Client: The target is adenosylcobinamide kinase from Clostridia, possibly one domain of it, and the binder is a nanobody. Both chains are numbered sequentially.

Target sequence: MGKSILITGGARSGKSRLAENFMKDLSGPVLYLATAKVCDDEMRLRVEKHRQSRPACWDTIEAYRGLGKIISEKGSDYKGILLDCITIMVTNLLFDFPEMQRDEFSSESVEKAEEAIMAEVKDLIDGIASSPATVIMVTNELGSGVVPEYPIARAFRDIAGRVNQYLASQVDEVYLTVCGLPLRLK

Starting nanobody: QVQLVESGGGLVQAGGSLRLSCAVSGRTSRPKAEGWFRQAPGKEREFVATIFVLLNEPLYADSVKGRFTISRDTAKNMVFLQMNSLKIEDTALYYCAVVENLISDEPPLAEDVDYWGQGTQVTVSS

The predicted pose of the binder on its target:
């Protein structure tokens, strides 16, 4: 089966560039999975404009759910699949829960949201495992940031942190980017 | 629906400081990012600073990093931009911006912004 890689780091740390360079080195067709929530053609155009740094020949799919299925079904058509990014995927999944849009929400609501998010992430890993493509996932490093003072941001940080820990435990390689430089963690 | 009202602009000498404020009202869902853009005469609107709401971490344009600080007051639905060590090049119309749907964790493009304020003028004199 193909290799799986997780790249983590802060914004502007070089993580997207590292991912793109790894994909270019594969010398084959690449699928870019944009985890943006695309509701209309205006949003699709926004996603397309963010492609400027990527080779025009890469195909793009916009989705933040069912990613494991997409990878399993498309994996044989591509040398590599670049998922950009886990942070936006978790954001969109969390805010799809109406309770998370409210000023107040119960710990039960957070647990339900996390369970659903983790189910998507586990399905993602299963799809990666059944695919011949090299899959690279980009995410944010959350452990060195300021702890949020408000409940929804704290819930997000906790959920995304557990997602990142799970992904790191399941993939073949993990990199941290700092100041544009990669550090291999496993 | 969503309204953004900026304040705090004005005339200031180079090296001085200003603090911009933006009151955000009328929203029916949580924004995913809030921030500031600016437009100098004859130039395109450019990114200045943003906070991704869930990450609560700021991002800055290279030209302002170390001099400007973005912050939020969630209880008051306010976004602030503290501008220190102002340069003549910082002269621009400054816009508050709200992003409801994130494309990436990179700084948003002007085209990604869902709601703009009317802008507040900052003029830096020598």
């Amino acid at each position: 089966m193909g290799k799986s890689i997780l790249i983590t780091g802060g914004a502007r740390s070089g993580k997207s560039r590292l991912a793109e360079n790894f994909m270019k080195d594969l010398s084959g067709p690449v699928l870019y999975l944009a985890t943006a929530k695309v509701c209309d053609d205006e949003m699709r155009l926004r996603v397309e404009k963010h492609r400027q740094s990527r080779p025009a020949c890469w195909d793009t799919i916009e989705a933040y759910r069912g990613l494991g299925k997409i990878i399993s079904e498309k994996g044989s058509d591509y040398k590599g699949i670049l998922l950009d990014c886990i942070t936006i995927m978790v954001t969109n999944l969390l805010f799809d829960f109406p309770e998370m849009q409210r000023d107040e929400f119960s710990s039960e609501s957070v647990e339900k949201a996390e369970e659903a998010i983790m189910a998507e992430v586990k399905d993602l890993i299963d799809g990666i495992a059944s695919s011949p493509a090299t899959v690279i996932m980009v995410t944010n490093e959350l452990g060195s940031g300021v702890v949020p003072e408000y409940p929804i941001a704290r819930a997000f940080r906790d959920i995304a942190g557990r997602v990142n820990q799970y992904l790191a435990s399941q993939v073949d390689e993990v990199y941290l980017t700092v100041c544009g430089l990669p550090l291999r963690l496993k | 629906q969503v309204q953004l009202v900026e304040s705090g602009g004005g005339l200031v000498q180079a090296g001085g400081s200003l603090r911009l404020s933006c009151a955000v009202s009328g929203r029916t869902s949580r924004p995913k990012a809030e921030g500031w853009f600016r437009q100098a005469p004859g130039k395109e609107r450019e990114f200045v600073a943003t906070i991704f709401v869930l990450l609560n971490e700021p991002l800055y344009a290279d030209s302002v990093k170390g001099r400007f600080t973005i912050s939020r007051d969630t209880a008051k639905n306010m976004v602030f931009l503290q501008m220190n060590s102002l340069k003549i090049e910082d002269t621009a119309l400054y816009y508050c911006a709200v992003v409801e749907n994130l494309i990436s964790d990179e700084p948003p493009l002007a085209e990604d912004v869902d709601y703009w304020g009317q802008g507040t003028q900052v003029t830096v004199s020598s």

Structures and outcomes alike are computed: each effect is a structure prediction model's judgement of the interface, with no experiment behind it.

Client: The first design carries the mutation F52R, in CDR2. Is it a stronger binder than the start?

Consultant: No, it is predicted to bind about as well, so the start remains the current lead. F52 has no steady contact with the target, and R52 only grazes the target's N140. My inference is that a side chain with so little to hold on to changes little, even when it swaps an aromatic ring for a positive charge.

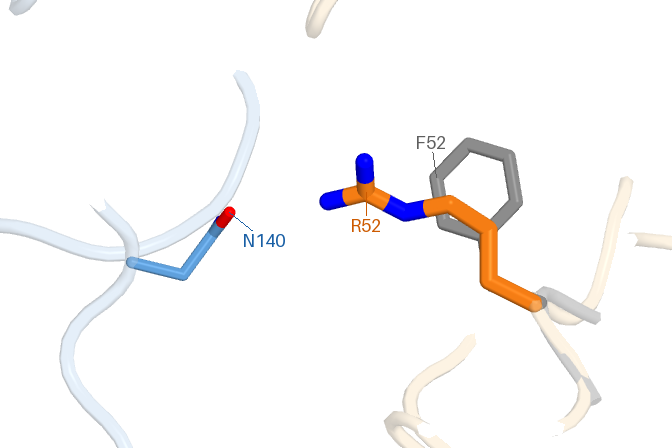
Close-up of F52R beside target residue N140, with the old side chain gray, the new one orange and the target blue. Each close-up shows one of several predicted models, with close polar atoms joined by dashes; the text goes by what most predictions agree on, which may be fewer bonds.

Client: Next is R30V, in CDR1. Is it correct to say that this design outperforms the current lead?

Consultant: Correct; it is predicted to outperform it, and R30V is carried forward. R30 makes a salt bridge with the target's D103, hydrogen bonds to the backbone of M100 and R102, and contacts with F95, Q101 and I152. V30 gives up the salt bridge, keeps F95 and Q101, and adds Y150. The contact list alone would not foretell a gain; perhaps a small nonpolar side chain simply suits F95 and Y150 better than a charged one.

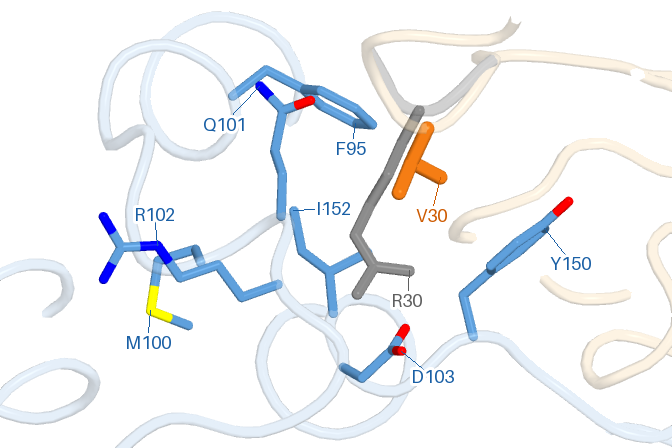
Close-up of R30V with target residues F95, M100, Q101, R102, D103, Y150 and I152.

Client: Now E34D+N56R, one mutation in CDR1 and one in CDR2. Would the pair be a gain or a loss for binding?

Consultant: A loss, by the prediction, so the current lead stays. E34 hydrogen-bonds to the target's Y150, while D34 has no steady contact. N56 bonds to E149 and to the backbone of V147; R56 merely brushes V146. A likely factor is that aspartate, one carbon shorter, falls short of Y150, but the two mutations came together and their shares can't be separated.

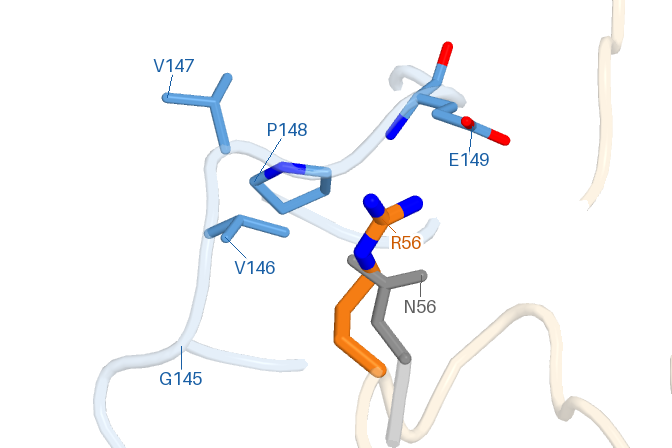
Close-up of N56R with target residues G145, V146, V147, P148 and E149.

Client: The next design is F52R+E57L+L109W, with two mutations in CDR2 and one in CDR3. Would you keep it or drop it?

Consultant: Keep it; predicted binding improves, and all three mutations join the current lead. R52 now hydrogen-bonds to the target's T87 and N140. E57 has no steady contact, whereas L57 lies against A11. L109 rests on H50, and W109 spreads over K49, H50 and S53. The broader aromatic surface at 109 plausibly helps, though the gain belongs to the set. F52R alone was roughly neutral.

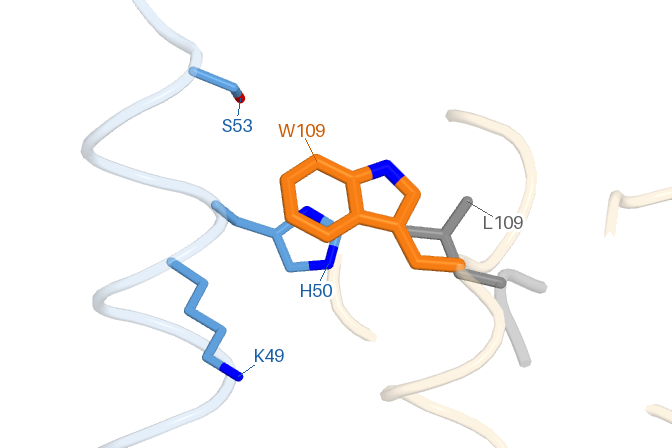
Close-up of L109W with target residues K49, H50 and S53.

Client: Then S29R+K32L, both in CDR1. Would this design bind the target better or worse than the current lead?

Consultant: Better than the current lead, according to the model, and it takes over that role. S29 hardly reaches the target's Q101, while R29 lies against it. K32 and L32 both sit on T91 and F95, so the contacts there are unchanged. Leucine may suit F95 better because it does so without a charge. R52 loses its hydrogen bonds to T87 and N140, evidently a tolerable cost in this context. Neither mutation was tested alone.

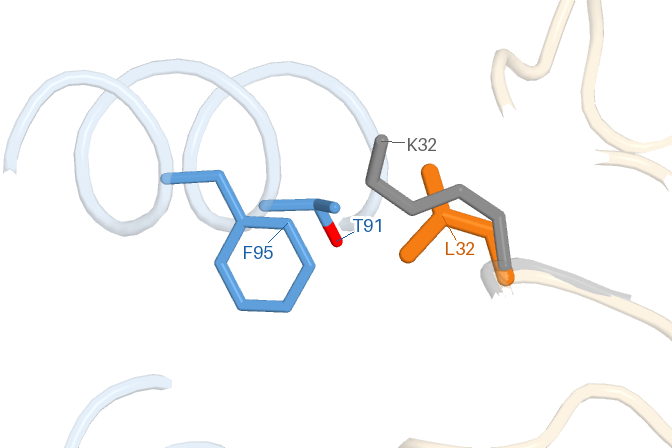
Close-up of K32L with target residues T91 and F95.

Client: Next comes D112N, in CDR3. Is it a stronger binder?

Consultant: No, it is predicted to be a far weaker binder, and the current lead stands. D112 hydrogen-bonds to the target's H50, rests against it, and reaches R46 through its own backbone. N112 keeps just the backbone bond to R46. Nearby, W109 also loses K49 and S53. Asparagine is nearly the same size, so the missing negative charge is the likelier problem beside H50 and R46.

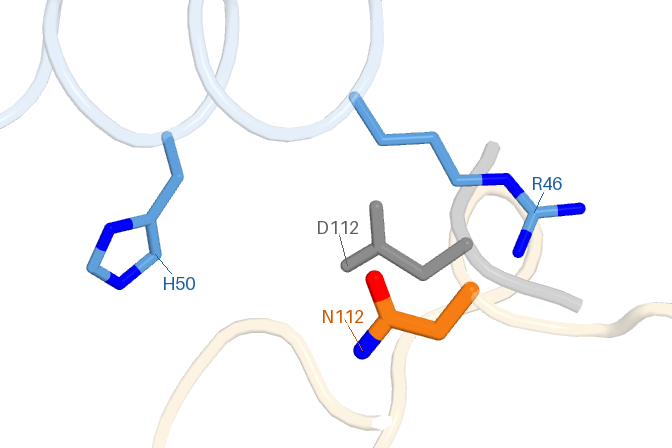
Close-up of D112N with target residues R46 and H50.

Client: Consider D105Q+W109E+D114E, all in CDR3. Is it correct to say that this design outperforms the current lead?

Consultant: Incorrect; it is predicted to underperform badly, so nothing is carried forward. D105 forms a salt bridge with the target's K15 and a hydrogen bond to N140; Q105 has neither, though it still touches C85. W109 covers K49, H50 and S53, and E109 scarcely meets H50. E114 preserves the salt bridge D114 makes with R46. The lost charge pairing and lost aromatic surface are both plausible causes, and this design can't rank them.

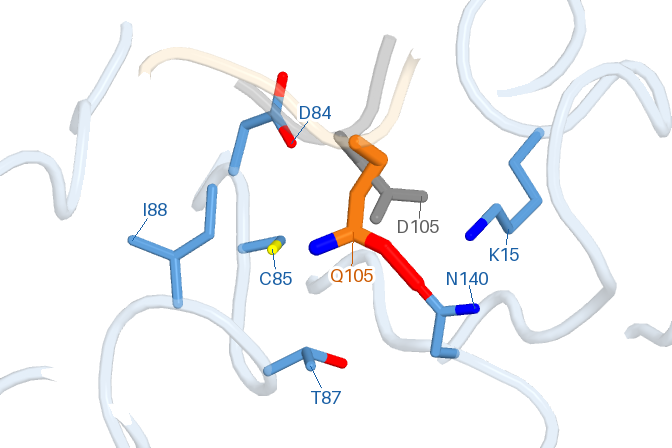
Close-up of D105Q with target residues K15, D84, C85, T87, I88 and N140.

Client: What about D105Q by itself? Would it be a gain or a loss?

Consultant: A loss, and a large one in the prediction; the current lead is unchanged. D105 holds the target's K15 by a salt bridge, bonds to N140 and touches C85. Q105 has no steady contact at all. With a single mutation, the result can be pinned on this position: a neutral side chain can't replace the negative charge facing K15.

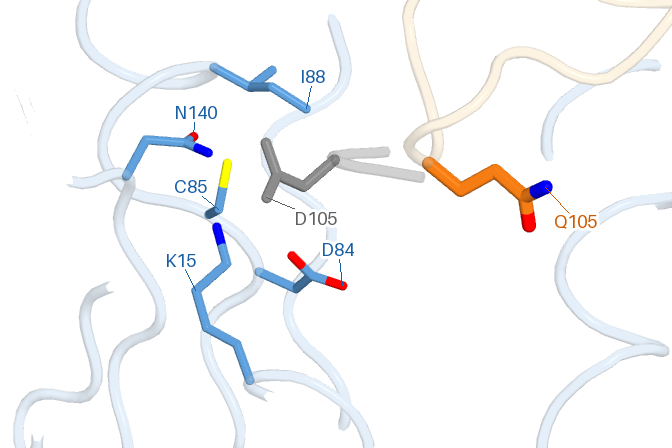
Close-up of D105Q, made alone, with target residues K15, D84, C85, I88 and N140.

Client: The next design is R52K+P107L+D112Y, spanning CDR2 and CDR3. Would you keep it or drop it?

Consultant: Drop it; predicted binding suffers heavily, and the current lead remains. R52 has slight contact with the target's T87, I88 and N140, and K52 has none that is steady. P107 rests on R12, which L107 hardly meets. Y112 lies against V47 and H50 but loses D112's hydrogen bonds to R46 and H50. Contact from a large ring apparently doesn't make up for the missing charge, though the other two mutations may contribute.

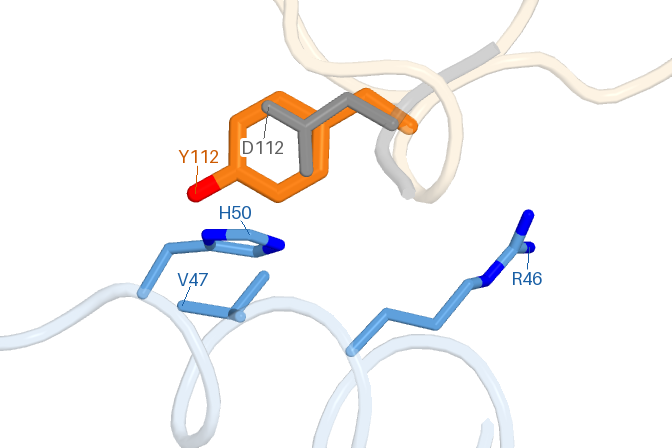
Close-up of D112Y with target residues R46, V47 and H50.

Client: Now V30N+L32Y+L54I, two mutations in CDR1 and one in CDR2. Would it bind better or worse than the current lead?

Consultant: Far worse, the model expects, so the current lead holds. V30 lies among the target's F95, D103, Y150 and I152. N30 gains hydrogen bonds to D103 and the backbone of Q101 but loses that packing. Y32 keeps T91 and F95 and adds a bond to N92. I54 keeps T91, F95 and F156 but leaves I152 and A153. The added polar bonds seem not to repay the lost nonpolar contact; no single mutation can be blamed.

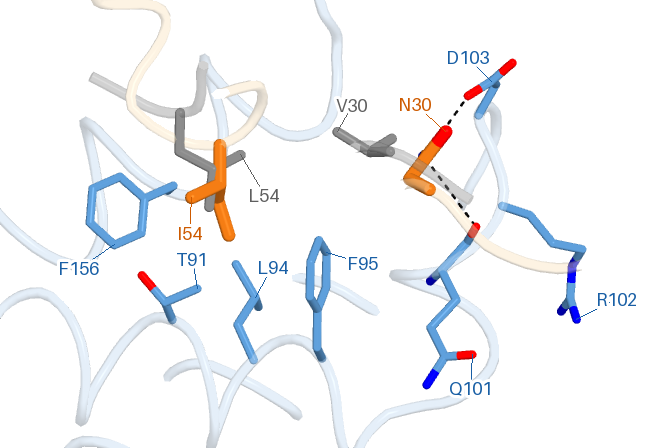
Close-up of V30N and L54I with target residues T91, L94, F95, Q101, R102, D103 and F156.

Client: Take V30E alone, in CDR1. Is it a stronger binder?

Consultant: No, it is predicted to be much weaker, and V30 stays in the current lead. V30 touches the target's F95, D103, Y150 and I152 and pairs backbone to backbone with Q101. E30 retains F95 alone. A negative charge placed near D103 would be repelled, which is a reasonable explanation for the drop.

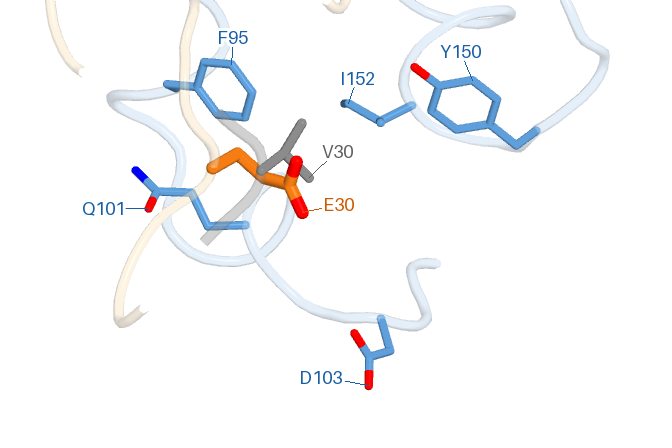
Close-up of V30E with target residues F95, Q101, D103, Y150 and I152.

Client: Next is L57G+D112P+V113L, in CDR2 and CDR3. Is it correct to say that it outperforms the current lead?

Consultant: Incorrect; a far poorer result is predicted, and the current lead stays. L57 lies against the target's A11, and G57 has no side chain to do so. P112 loses the hydrogen bonds D112 makes to R46 and H50. V113 and L113 each make only marginal contact with R46. The loss of D112's charge is a likely contributor, but the design doesn't isolate it.

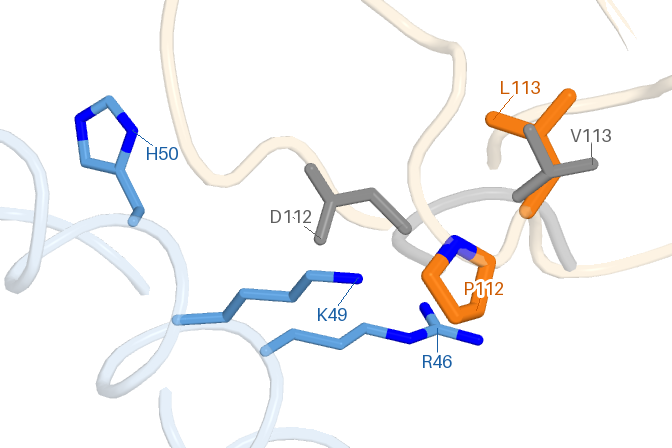
Close-up of D112P and V113L with target residues R46, K49 and H50.

Client: Then L102R+I103G+D112S, all in CDR3. Would this be a gain or a loss?

Consultant: A loss, again predicted to be large, leaving the current lead in place. L102 rests on the target's I88, and I103 on M43, V47 and H50. R102 and G103 keep only fleeting contacts, and S112 loses the bonds to R46 and H50. The whole binder shifts in the model, bringing D105 near D84 and K65 near R12, like charges in both cases. Removing two nonpolar anchors may have loosened the placement, though the three mutations can't be told apart.

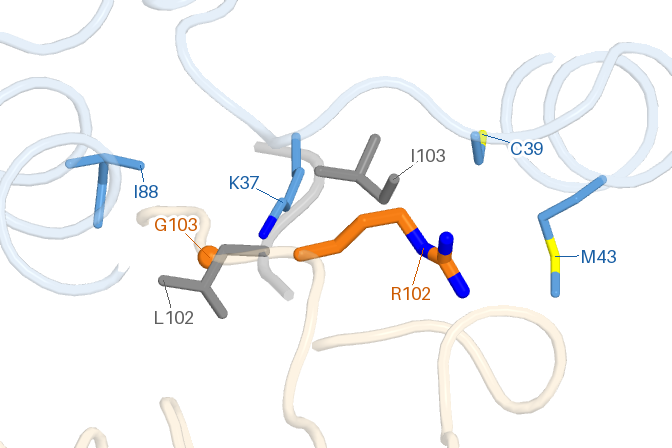
Close-up of L102R and I103G, the old binder laid onto the new pose, with target residues K37, C39, M43 and I88.

Client: The next design has P31T+L54M+L102I, one mutation in each CDR. Would you keep it or drop it?

Consultant: Drop it; binding is predicted to suffer greatly, and the current lead is retained. P31 only skims the target's Y150, and T31 has no steady contact. M54 keeps F95, I152, A153 and F156 but loses T91. I102 still rests on I88. Elsewhere V30 loses its contacts with Q101 and D103. These changes look too modest to explain so large a drop.

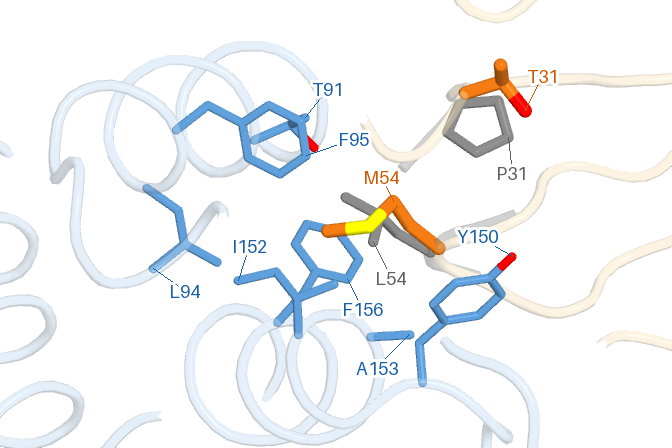
Close-up of P31T and L54M with target residues T91, L94, F95, Y150, I152, A153 and F156.

Client: Now R52L+L54I, both in CDR2. Would it bind better or worse than the current lead?

Consultant: Worse, in the prediction, so neither mutation is adopted. R52's slight contacts with the target's T87, I88 and N140 disappear with L52. L54 touches T91, F95, I152, A153 and F156; I54 keeps just I152 and F156. Isoleucine is as nonpolar as leucine, so its different shape may fill this pocket less well, but R52L could share the blame.

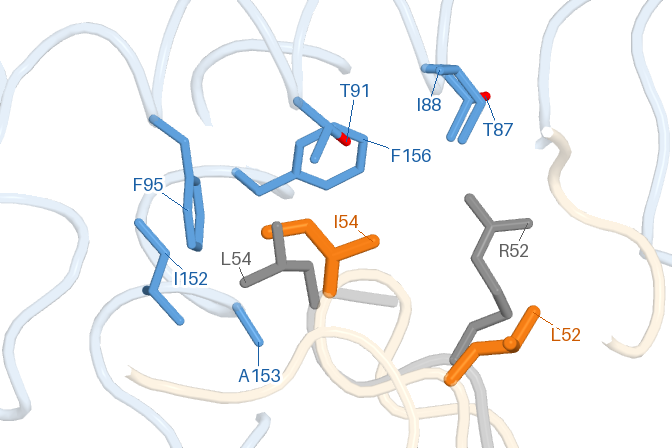
Close-up of R52L and L54I with target residues T87, I88, T91, F95, I152, A153 and F156.

Client: The next design is V30N+W109K, in CDR1 and CDR3. Is it a stronger binder?

Consultant: No, it is predicted to be a far weaker one, and the current lead stands. N30 keeps the target's F95 and a backbone bond to Q101 but loses D103, Y150 and I152. K109 holds H50 and gives up K49 and S53. Both positions trade nonpolar or aromatic surface for polarity, a plausible shared cause, with no way to divide it.

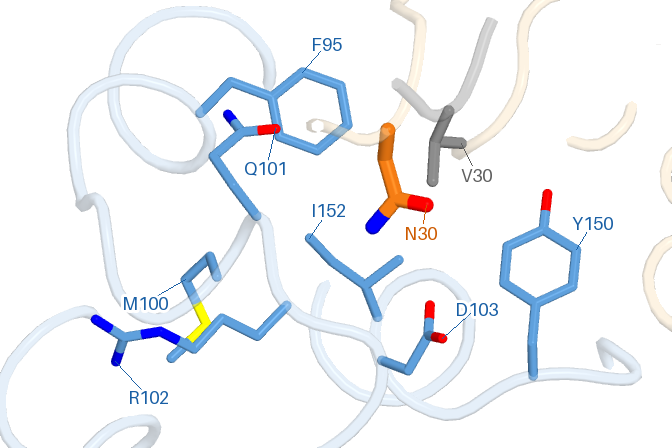
Close-up of V30N with target residues F95, M100, Q101, R102, D103, Y150 and I152.

Client: That was the last trial. Which design is best overall?

Consultant: The one that added S29R+K32L. It also carries R30V, F52R, E57L and L109W, and is predicted to be far better than the start.

Final nanobody: QVQLVESGGGLVQAGGSLRLSCAVSGRTRVPLAEGWFRQAPGKEREFVATIRVLLNLPLYADSVKGRFTISRDTAKNMVFLQMNSLKIEDTALYYCAVVENLISDEPPWAEDVDYWGQGTQVTVSS

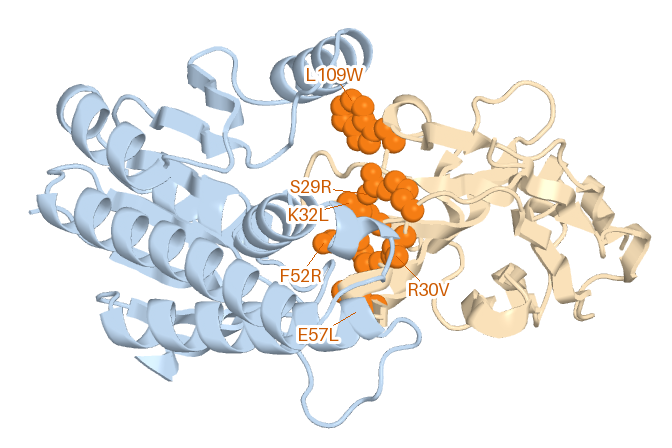
The whole final complex, target pale blue and binder pale orange, with side chains that differ from the start as orange spheres.

Client: So what does this target want from a binder?

Consultant: The predictions favor a nonpolar centre flanked by well-placed negative charges. At binder position 30, a small nonpolar valine is preferred near the target's F95, Y150 and I152; glutamate fails alone, and asparagine fails in both combinations tried. Leucine at 32 and 54 suits the neighbouring surface of T91 and F95, though the evidence at both comes from combined mutations.

In CDR3, keep D105 for K15 and N140, and D112 for H50 and R46. Neutralizing either one alone is predicted to be very costly, and every other replacement tried at 112 sits in a losing design. Tryptophan at 109 is favored for its broad contact with K49, H50 and S53; glutamate and lysine there appear only in losing combinations. L102 and I103 look like useful nonpolar anchors against I88, M43 and V47, again without isolated proof.

Position 52 seems forgiving, at least for phenylalanine to arginine. Avoid putting a negative charge near D103, removing one that faces K15 or H50, or trading nonpolar packing for extra hydrogen bonds.